# Reshaping an antibody Fv against an HTH cro/C1-type domain-containing protein

Target sequence: MVKCHLSRLLGERKLKISDVVRETGINRGTLTRLYHETAQRVELKDLETICRYLNCQVEDLLEIQNDPEG

Starting Fv: VH: EVQLVESGGGLVQPGGSLRLSCAASGFTISNFYMNWVRQAPGKGLEWVGEIDPDGDDPTTHYAESVKGRFTISRDDSKNSLYLQMNSLKTEDTAVYYCARINYGPGDDWYDDGGLDPWGQGTTVTVSS VL: DIVMTQTPLSLSVTPGQPASISCKSSQSLEMSNGSLSLNWVLQKPGQSPQRLIYELSKRASGVPDRFSGSGSGTDFTLKISRVEAEDVGVYYCMQDFLYPTFGQGTKLEIK

Backbone model:
């Protein structure tokens, strides 16, 4: 399973989804799905844009975890 | 079926207060950008404000005409949105709608956009 | 705030004839993936507003294909290829790039 850390990374920096939209122009729906971990797909360009904005690496945003016990 | 139902409208004097409710069904309100939009008699649609799906201390934003007087909140246990209106003016007389920013479920990121659904509206009249 | 400006504000159309409504935004509505955050809302007489067109050109469920949206950047158009009596109402353009804002509305009447 892929864990997305967008909500934590924004929280640590005291940023909101609206701040990311304003600075990057990424669709609010795309960011909302990443934030709530309901996204099934993401464009590579958006990954780069988010990571450059947050000054982090892709592995800081997306982490492969062991499959859920559920 | 996704649905929104507003309530709480009525007649109030200038300077008074009123609280509107919007009950959501068919979706979890805290996962969506929820909006209040109003329409004065014979006039167009005017955005009032938005509450964002960004955690326990959600971001709210307001039109300049209502900032400082109106407060949006939600009660996740009741799946309901609220608009607290204070210091009401005759200019606040309108039908008030709640509406959801529509995003596709899961990975349907190509099907985003627009306000859907809208409620049927609740009427607020501010008159002496 | 992104200002949305519609023209015309009123339109009287003979049934069966085309109609066109223009909308301009004060800044680009183009998102990073190239899609446009421009929508059209219809309010029929005595009814709540309803989503008509979203993401520039996508028709909401149940909207006939005689309705089409187009545009780029800051200039947008809603077209009705053949107006019918049921199309009467007020049409609003609306952006949802960030916090929504509406145009003034265009009242469509049958003459």
């Amino acid at each position: 399973m892929v864990k997305c850390h967008l909500s934590r990374l924004l929280g640590e920096r005291k940023l909101k989804i609206s701040d990311v939209v304003r600075e990057t122009g990424i669709n609010r729906g795309t960011l909302t799905r990443l934030y709530h971990e309901t996204a099934q797909r993401v464009e590579l360009k958006d990954l780069e844009t988010i990571c450059r904005y947050l000054n982090c690496q892709v592995e800081d945003l997306l982490e492969i975890q062991n499959d859920p016990e559920g | 079926e996704v649905q929104l139902v507003e309530s709480g409208g009525g007649l109030v004097q200038p300077g008074g207060s009123l609280r509107l409710s919007c009950a959501a069904s068919g979706f979890t309100i805290s996962n969506f950008y929820m909006n209040w939009v109003r329409q004065a008699p014979g006039k167009g649609l005017e955005w009032v404000g938005e509450i964002d799906p960004d955690g326990d201390d959600p971001t709210t934003h307001y039109a300049e005409s209502v900032k400082g007087r109106f407060t949006i909140s939600r009660d996740d246990s009741k799946n309901s949105l609220y608009l607290q209106m204070n210091s009401l003016k005759t200019e606040d007389t309108a039908v008030y709608y709640c509406a959801r920013i529509n995003y596709g479920p899961g990975d349907d990121w190509y099907d985003d956009g627009g306000l859907d659904p809208w409620g049927q509206g609740t009427t607020v009249t501010v008159s002496s | 705030d992104i200002v949305m400006t519609q023209t015309p504000l009123s339109l009287s159309v003979t049934p069966g004839q085309p109609a066109s409504i223009s909308c301009k935004s004060s800044q680009s509505l183009e998102m990073s993936n190239g899609s446009l955050s421009l929508n059209w809302v219809l309010q029929k007489p005595g009814q709540s507003p309803q989503r008509l067109i979203y993401e520039l050109s996508k028709r909401a469920s149940g909207v006939p294909d005689r309705f089409s949206g187009s545009g780029s950047g800051t200039d947008f158009t809603l077209k009705i290829s053949r107006v019918e009596a049921e199309d009467v109402g007020v049409y609003y353009c609306m952006q949802d790039f960030l916090y929504p804002t509406f145009g003034q509305g265009t009242k469509l009447e049958i003459k």

The site on this HTH cro/C1-type domain-containing protein runs roughly from Lys16 to Asp46, across helices and their connecting loops. VH meets the helical stretch bearing Arg28, Thr32 and Arg33 and reaches the loop around Arg41. VL covers Ser18, Val21 and the loop from Gly25 to Asn27.

Antibody residues are marked VH or VL, and unmarked residues belong to the target. Numbering is sequential along each chain and follows no antibody scheme. All structures and binding effects here come from computation, not experiment.

## 1. VL M31N + S32Y

In CDR-L1, VL Met31 rests on Asn27, while VL Ser32 touches Ile26 and hydrogen-bonds to Gly25 and Lys45. Replacing both is predicted to impair binding. VL Asn31 still meets Asn27, and VL Tyr32 keeps the Gly25 bond and adds one to Thr49. However, the Lys45 bond gives way to packing, and VL Leu98 leaves Val21. Those losses may matter, though neither replacement can be singled out.

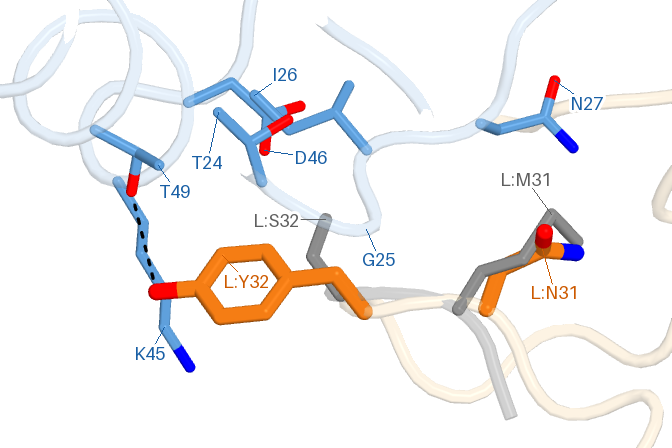
VL M31N + S32Y near Gly25, Asn27 and Lys45, with old side chains gray, new ones orange and target residues blue. In every panel, a dashed line is a polar contact in that particular model; the text counts only contacts that most of the models share.

## 2. VH W109Y

VH Trp109, in CDR-H3, lies against Arg41 and Glu43. After W109Y, the Fv is expected to bind about as before. Tyrosine keeps Arg41 and trades Glu43 for Val42, whose backbone it hydrogen-bonds. Either aromatic ring seems to suit this loop, and the baseline keeps tryptophan.

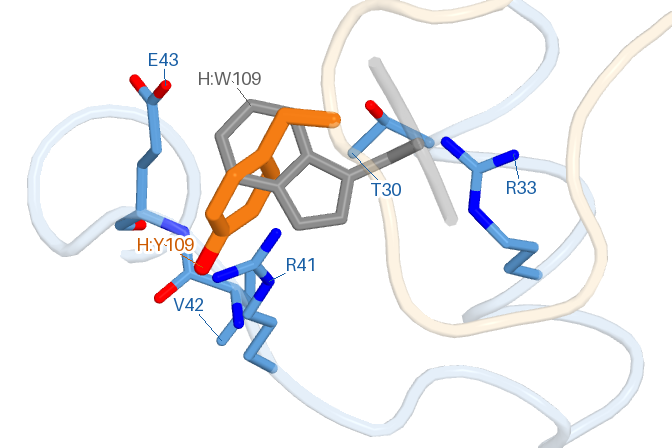
VH W109Y beside Arg41, Val42 and Glu43.

## 3. VH D112Y

VH Asp112, also in CDR-H3, forms a salt bridge with Arg33. Relative to the baseline, the D112Y variant is predicted to bind worse. Tyrosine finds no lasting partner on the target, so a charge pair is apparently given up for little return.

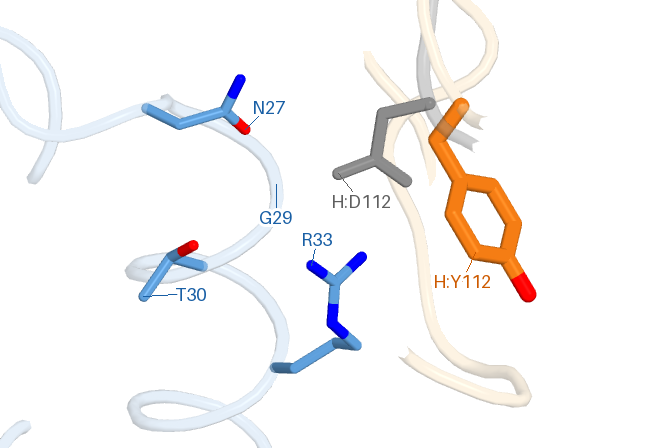
VH D112Y with Gly29, Thr30 and Arg33.

## 4. VH D112L

Leucine now replaces the same aspartate opposite Arg33. D112L weakens predicted binding. Leucine makes no stable contact either, and similar results from two different neutral side chains suggest that the negative charge is what counts.

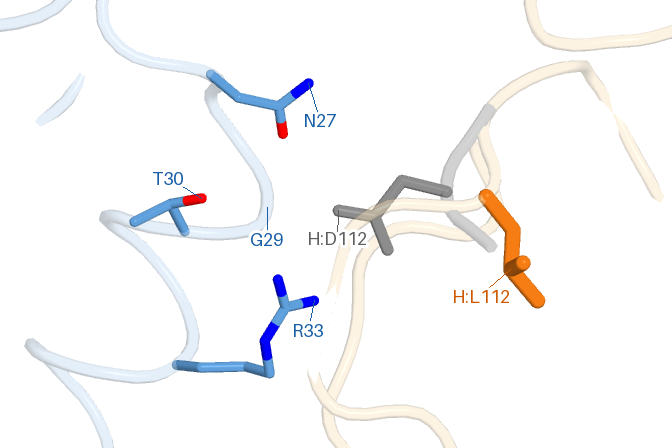
VH D112L with Gly29, Thr30 and Arg33.

## 5. VH Y33S + VL F97D

VH Tyr33, in CDR-H1, lies against Arg28 and Thr32 and hydrogen-bonds to the latter. VL Phe97, in CDR-L3, covers Val21. After both replacements, the Fv is expected to bind far more loosely. The complex cannot be modelled reliably, so there are no new contacts to read. Removing two rings and placing a charge beside valine could each be costly.

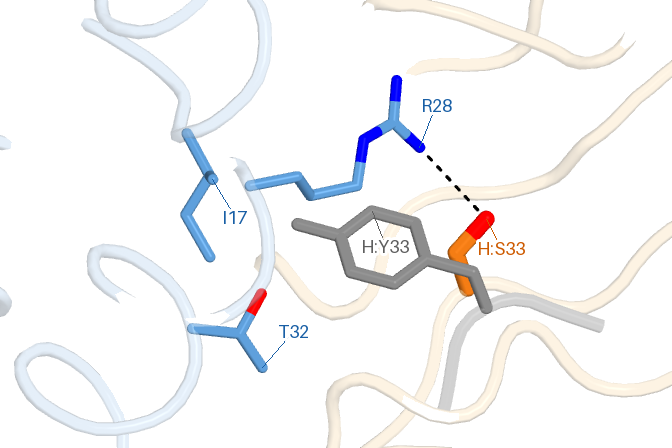
The site of VH Y33S, with Ile17, Arg28 and Thr32.

## 6. VH W109Y + D112L

This variant changes both the tryptophan on Arg41 and Glu43 and the aspartate paired with Arg33. Compared with the baseline, it is predicted to bind worse. VH Tyr109 holds Arg41, VH Leu112 only grazes Arg33, and VH Tyr33 loses its packing against Thr32. Given variants 2 and 4, the missing salt bridge is the likelier cause.

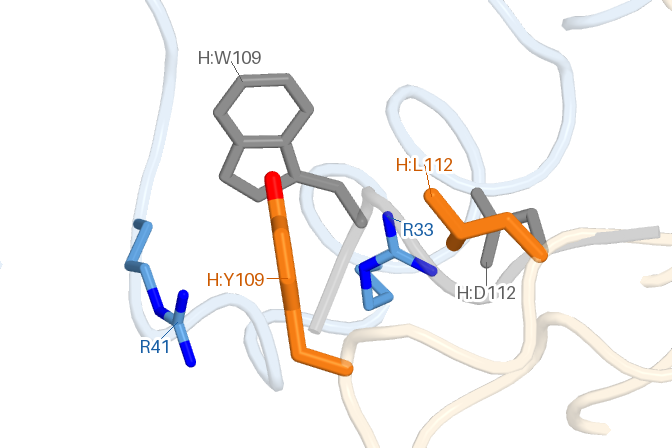
VH W109Y + D112L near Arg33 and Arg41, with the old binder overlaid on the new pose.

## 7. VH E50Y

VH Glu50, in CDR-H2, makes a salt bridge with Arg28. E50Y severely impairs computed binding. No trustworthy arrangement of the complex emerges. Plausibly, the arginine loses its countercharge and has a bulky ring pushed toward it.

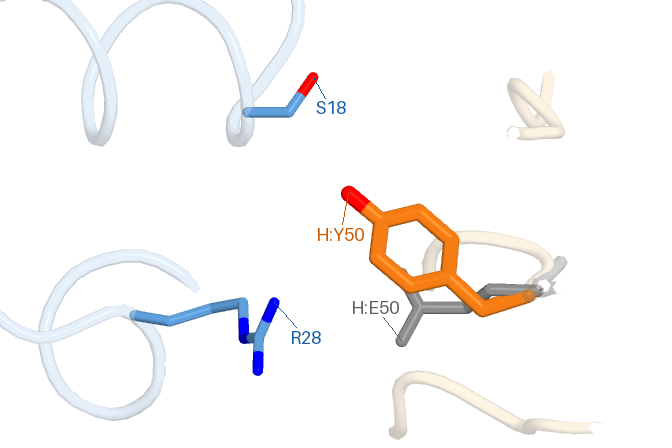
The site of VH E50Y, with Ser18 and Arg28.

## 8. VH Y33T + W109D

Two aromatics are replaced: VH Tyr33 on Arg28 and Thr32, and VH Trp109 on Arg41 and Glu43. Afterward, the Fv is expected to bind much more loosely. VH Thr33 scarcely reaches Arg28, and VH Asp109 merely brushes Arg33 without pairing with Arg41. Lost ring packing is a reasonable explanation, though each position's share is unknown.

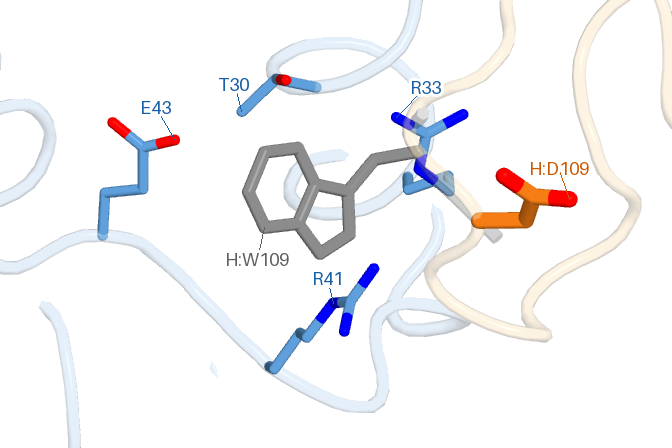
VH W109D with Arg33, Arg41 and Glu43.

## 9. VH D108T

VH Asp108 sits in CDR-H3 without a persistent target contact. Relative to the baseline, the D108T variant is predicted to bind about the same. Threonine is equally unengaged, suggesting that this side chain contributes little. The starting Fv remains the baseline.

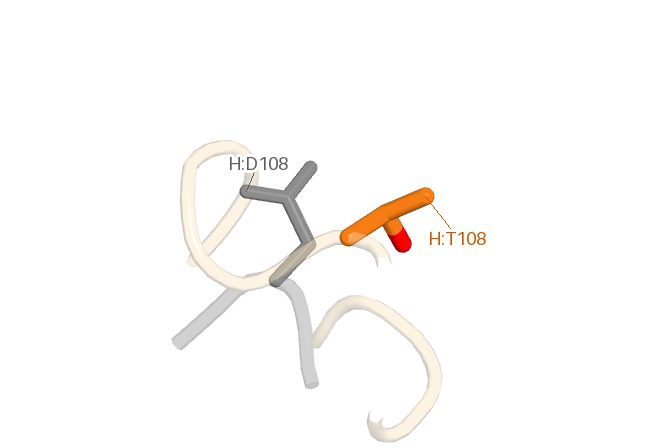
VH D108T, with no target residue near enough to draw.

## 10. VL M31Y

VL Met31, which touches Asn27, is now replaced alone. M31Y is predicted to improve binding. Tyrosine spans Ile26 and Asn27, while VL Ser32 gives up Ile26. New hydrogen bonds join VL Ser35 to Asn27 and VH Tyr110 to the Gln40 backbone. A broad, rigid ring may seat this target loop better than flexible methionine does. This variant becomes the baseline.

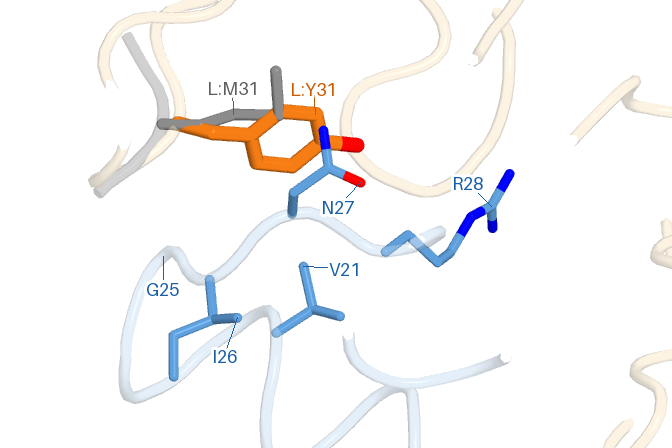
VL M31Y beside Gly25, Ile26 and Asn27.

## 11. VH Y103W + VL S35N

In the new baseline, VH Tyr103 of CDR-H3 lies over Arg28 and Gly29 and hydrogen-bonds to Arg28, while VL Ser35 bonds to Asn27. With both replaced, the Fv is expected to bind far more weakly. Tryptophan preserves the packing but not the hydrogen bond, and VL Asn35 disengages. VH Tyr33 also loses packing on Thr32, and VH Asp54 its bond to Tyr35. The lost polar contacts may explain much of the effect.

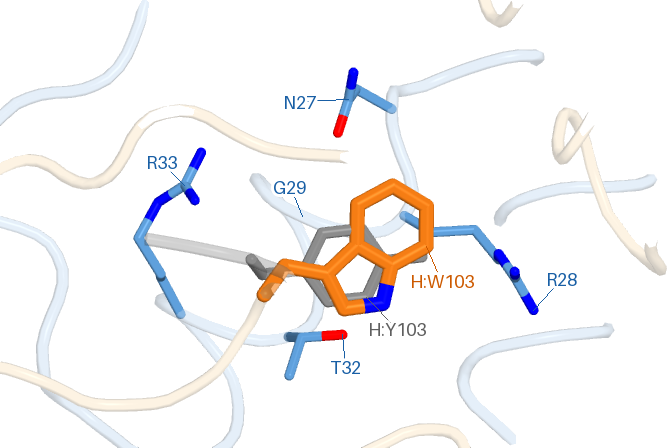
VH Y103W with Arg28, Gly29 and Thr32.

## 12. VH Y103T

Here only the tyrosine over Arg28 and Gly29 changes. Against the baseline, this variant is predicted to bind far worse. Threonine reaches just Gly29, and VH Tyr110 loses Arg33 and Gln40. Both replacements tried at this position forfeit the Arg28 hydrogen bond, suggesting that tyrosine's combination of reach and hydroxyl matters.

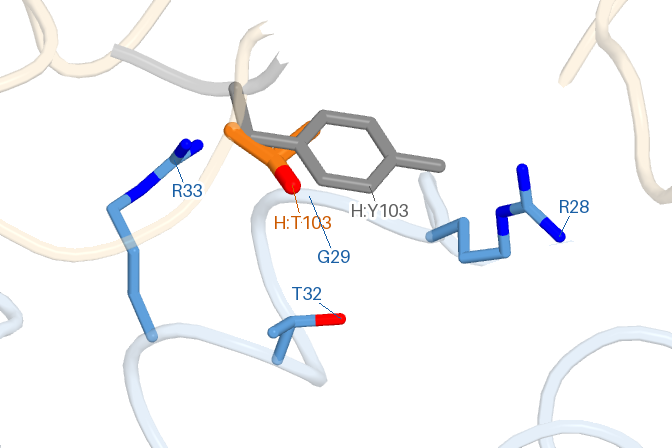
VH Y103T with Arg28, Gly29 and Arg33.

## 13. VL S32T + N33D

VL Ser32 bonds backbone to backbone with Gly25, and VL Asn33 only skims Asn27 and Glu43. Together, these replacements strengthen computed binding. VL Thr32 keeps the backbone bond and adds packing against Gly25, VL Asp33 hydrogen-bonds to Asn27, and VL Phe97 regains contact with Val21. The added methyl, the carboxylate or both may refine the fit. Both replacements pass into the baseline.

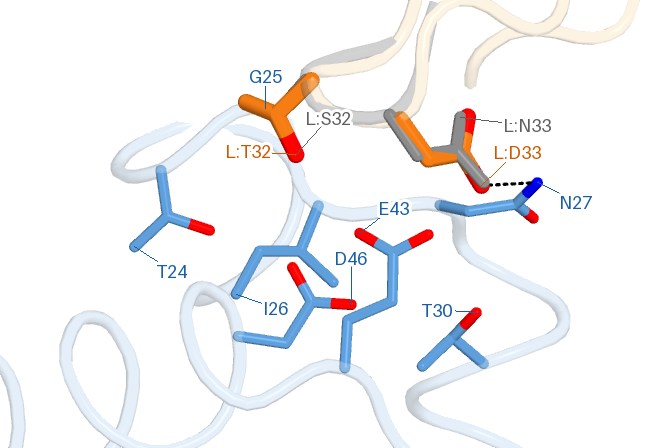
VL S32T + N33D near Gly25, Asn27 and Glu43.

## 14. VH Y33Q + VL Y31T

VH Tyr33 engages Arg28 and Thr32, and VL Tyr31 covers Ile26 and Asn27. After these replacements, the Fv is expected to bind much less tightly. VH Gln33 hardly meets Arg28, VL Thr31 retains only Asn27, and several CDR-H3 contacts disappear, including the bond from VH Tyr103 to Arg28. Losing a ring from each chain may loosen both sides of the interface.

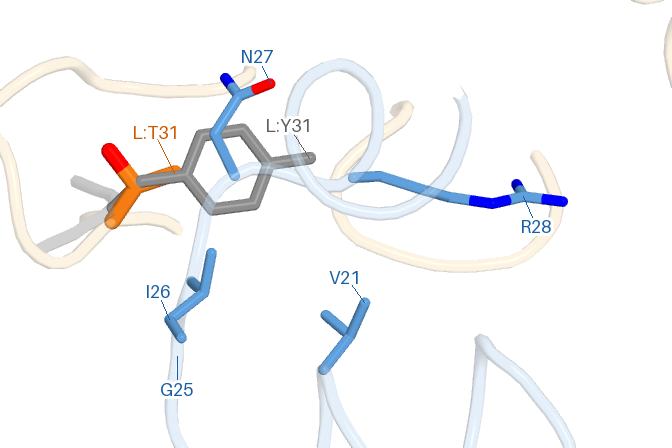
VL Y31T with Gly25, Ile26 and Asn27.

## 15. VL Y31Q

This time the tyrosine on Ile26 and Asn27 is replaced alone. Relative to the baseline, the Y31Q variant is predicted to bind far worse. Glutamine touches only Asn27. Although VL Thr32 picks up Ile26, hydrogen bonds are lost from VL Asp33 to Asn27, VH Asp108 to Arg41 and VH Tyr110 to Gln40. The ring thus appears to support contacts beyond its own.

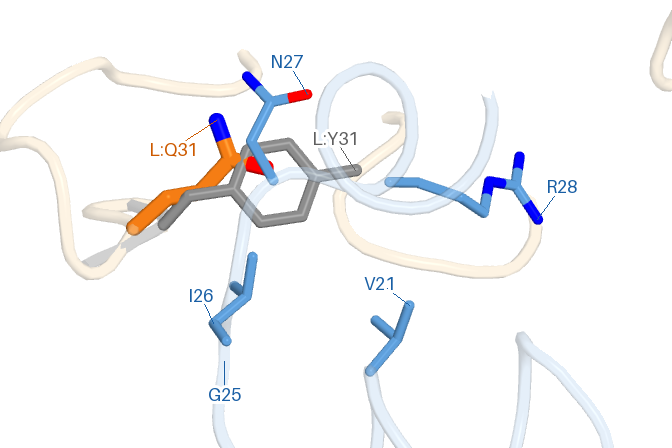
VL Y31Q with Gly25, Ile26 and Asn27.

## The resulting design and what the target favors

The best design is variant 13, which carries VL M31Y + S32T + N33D, all in CDR-L1. It is predicted to bind far better than the starting Fv, and its interface is modelled with confidence.

Final Fv: VH: EVQLVESGGGLVQPGGSLRLSCAASGFTISNFYMNWVRQAPGKGLEWVGEIDPDGDDPTTHYAESVKGRFTISRDDSKNSLYLQMNSLKTEDTAVYYCARINYGPGDDWYDDGGLDPWGQGTTVTVSS VL: DIVMTQTPLSLSVTPGQPASISCKSSQSLEYTDGSLSLNWVLQKPGQSPQRLIYELSKRASGVPDRFSGSGSGTDFTLKISRVEAEDVGVYYCMQDFLYPTFGQGTKLEIK

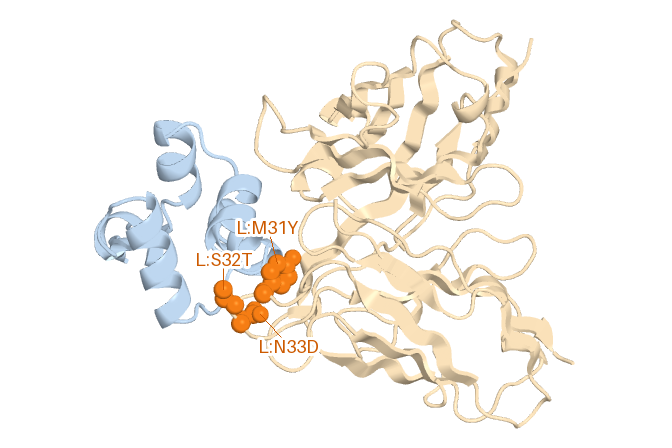
The final complex, with the target pale blue, the Fv pale orange and the side chains of VL M31Y + S32T + N33D as orange spheres.

The predictions favor acidic partners for two target arginines: VH Glu50 for Arg28 and VH Asp112 for Arg33. Around Arg28 and Thr32 they favor tyrosines that both pack and hydrogen-bond, namely VH Tyr103 and probably VH Tyr33, which is never replaced alone. Beside Arg41, VH position 109 accepts tryptophan or tyrosine, and VH position 108 aspartate or threonine.

At the Gly25 to Asn27 loop, the preference is for tyrosine at VL position 31 with small polar neighbors. VL Thr32, VL Asp33 and VL Ser35 fill that role, though their support comes from paired replacements. For predicted binding, the changes to avoid are neutralizing either salt bridge, swapping interface rings for smaller polar side chains, and adding bulk at the expense of a hydrogen bond.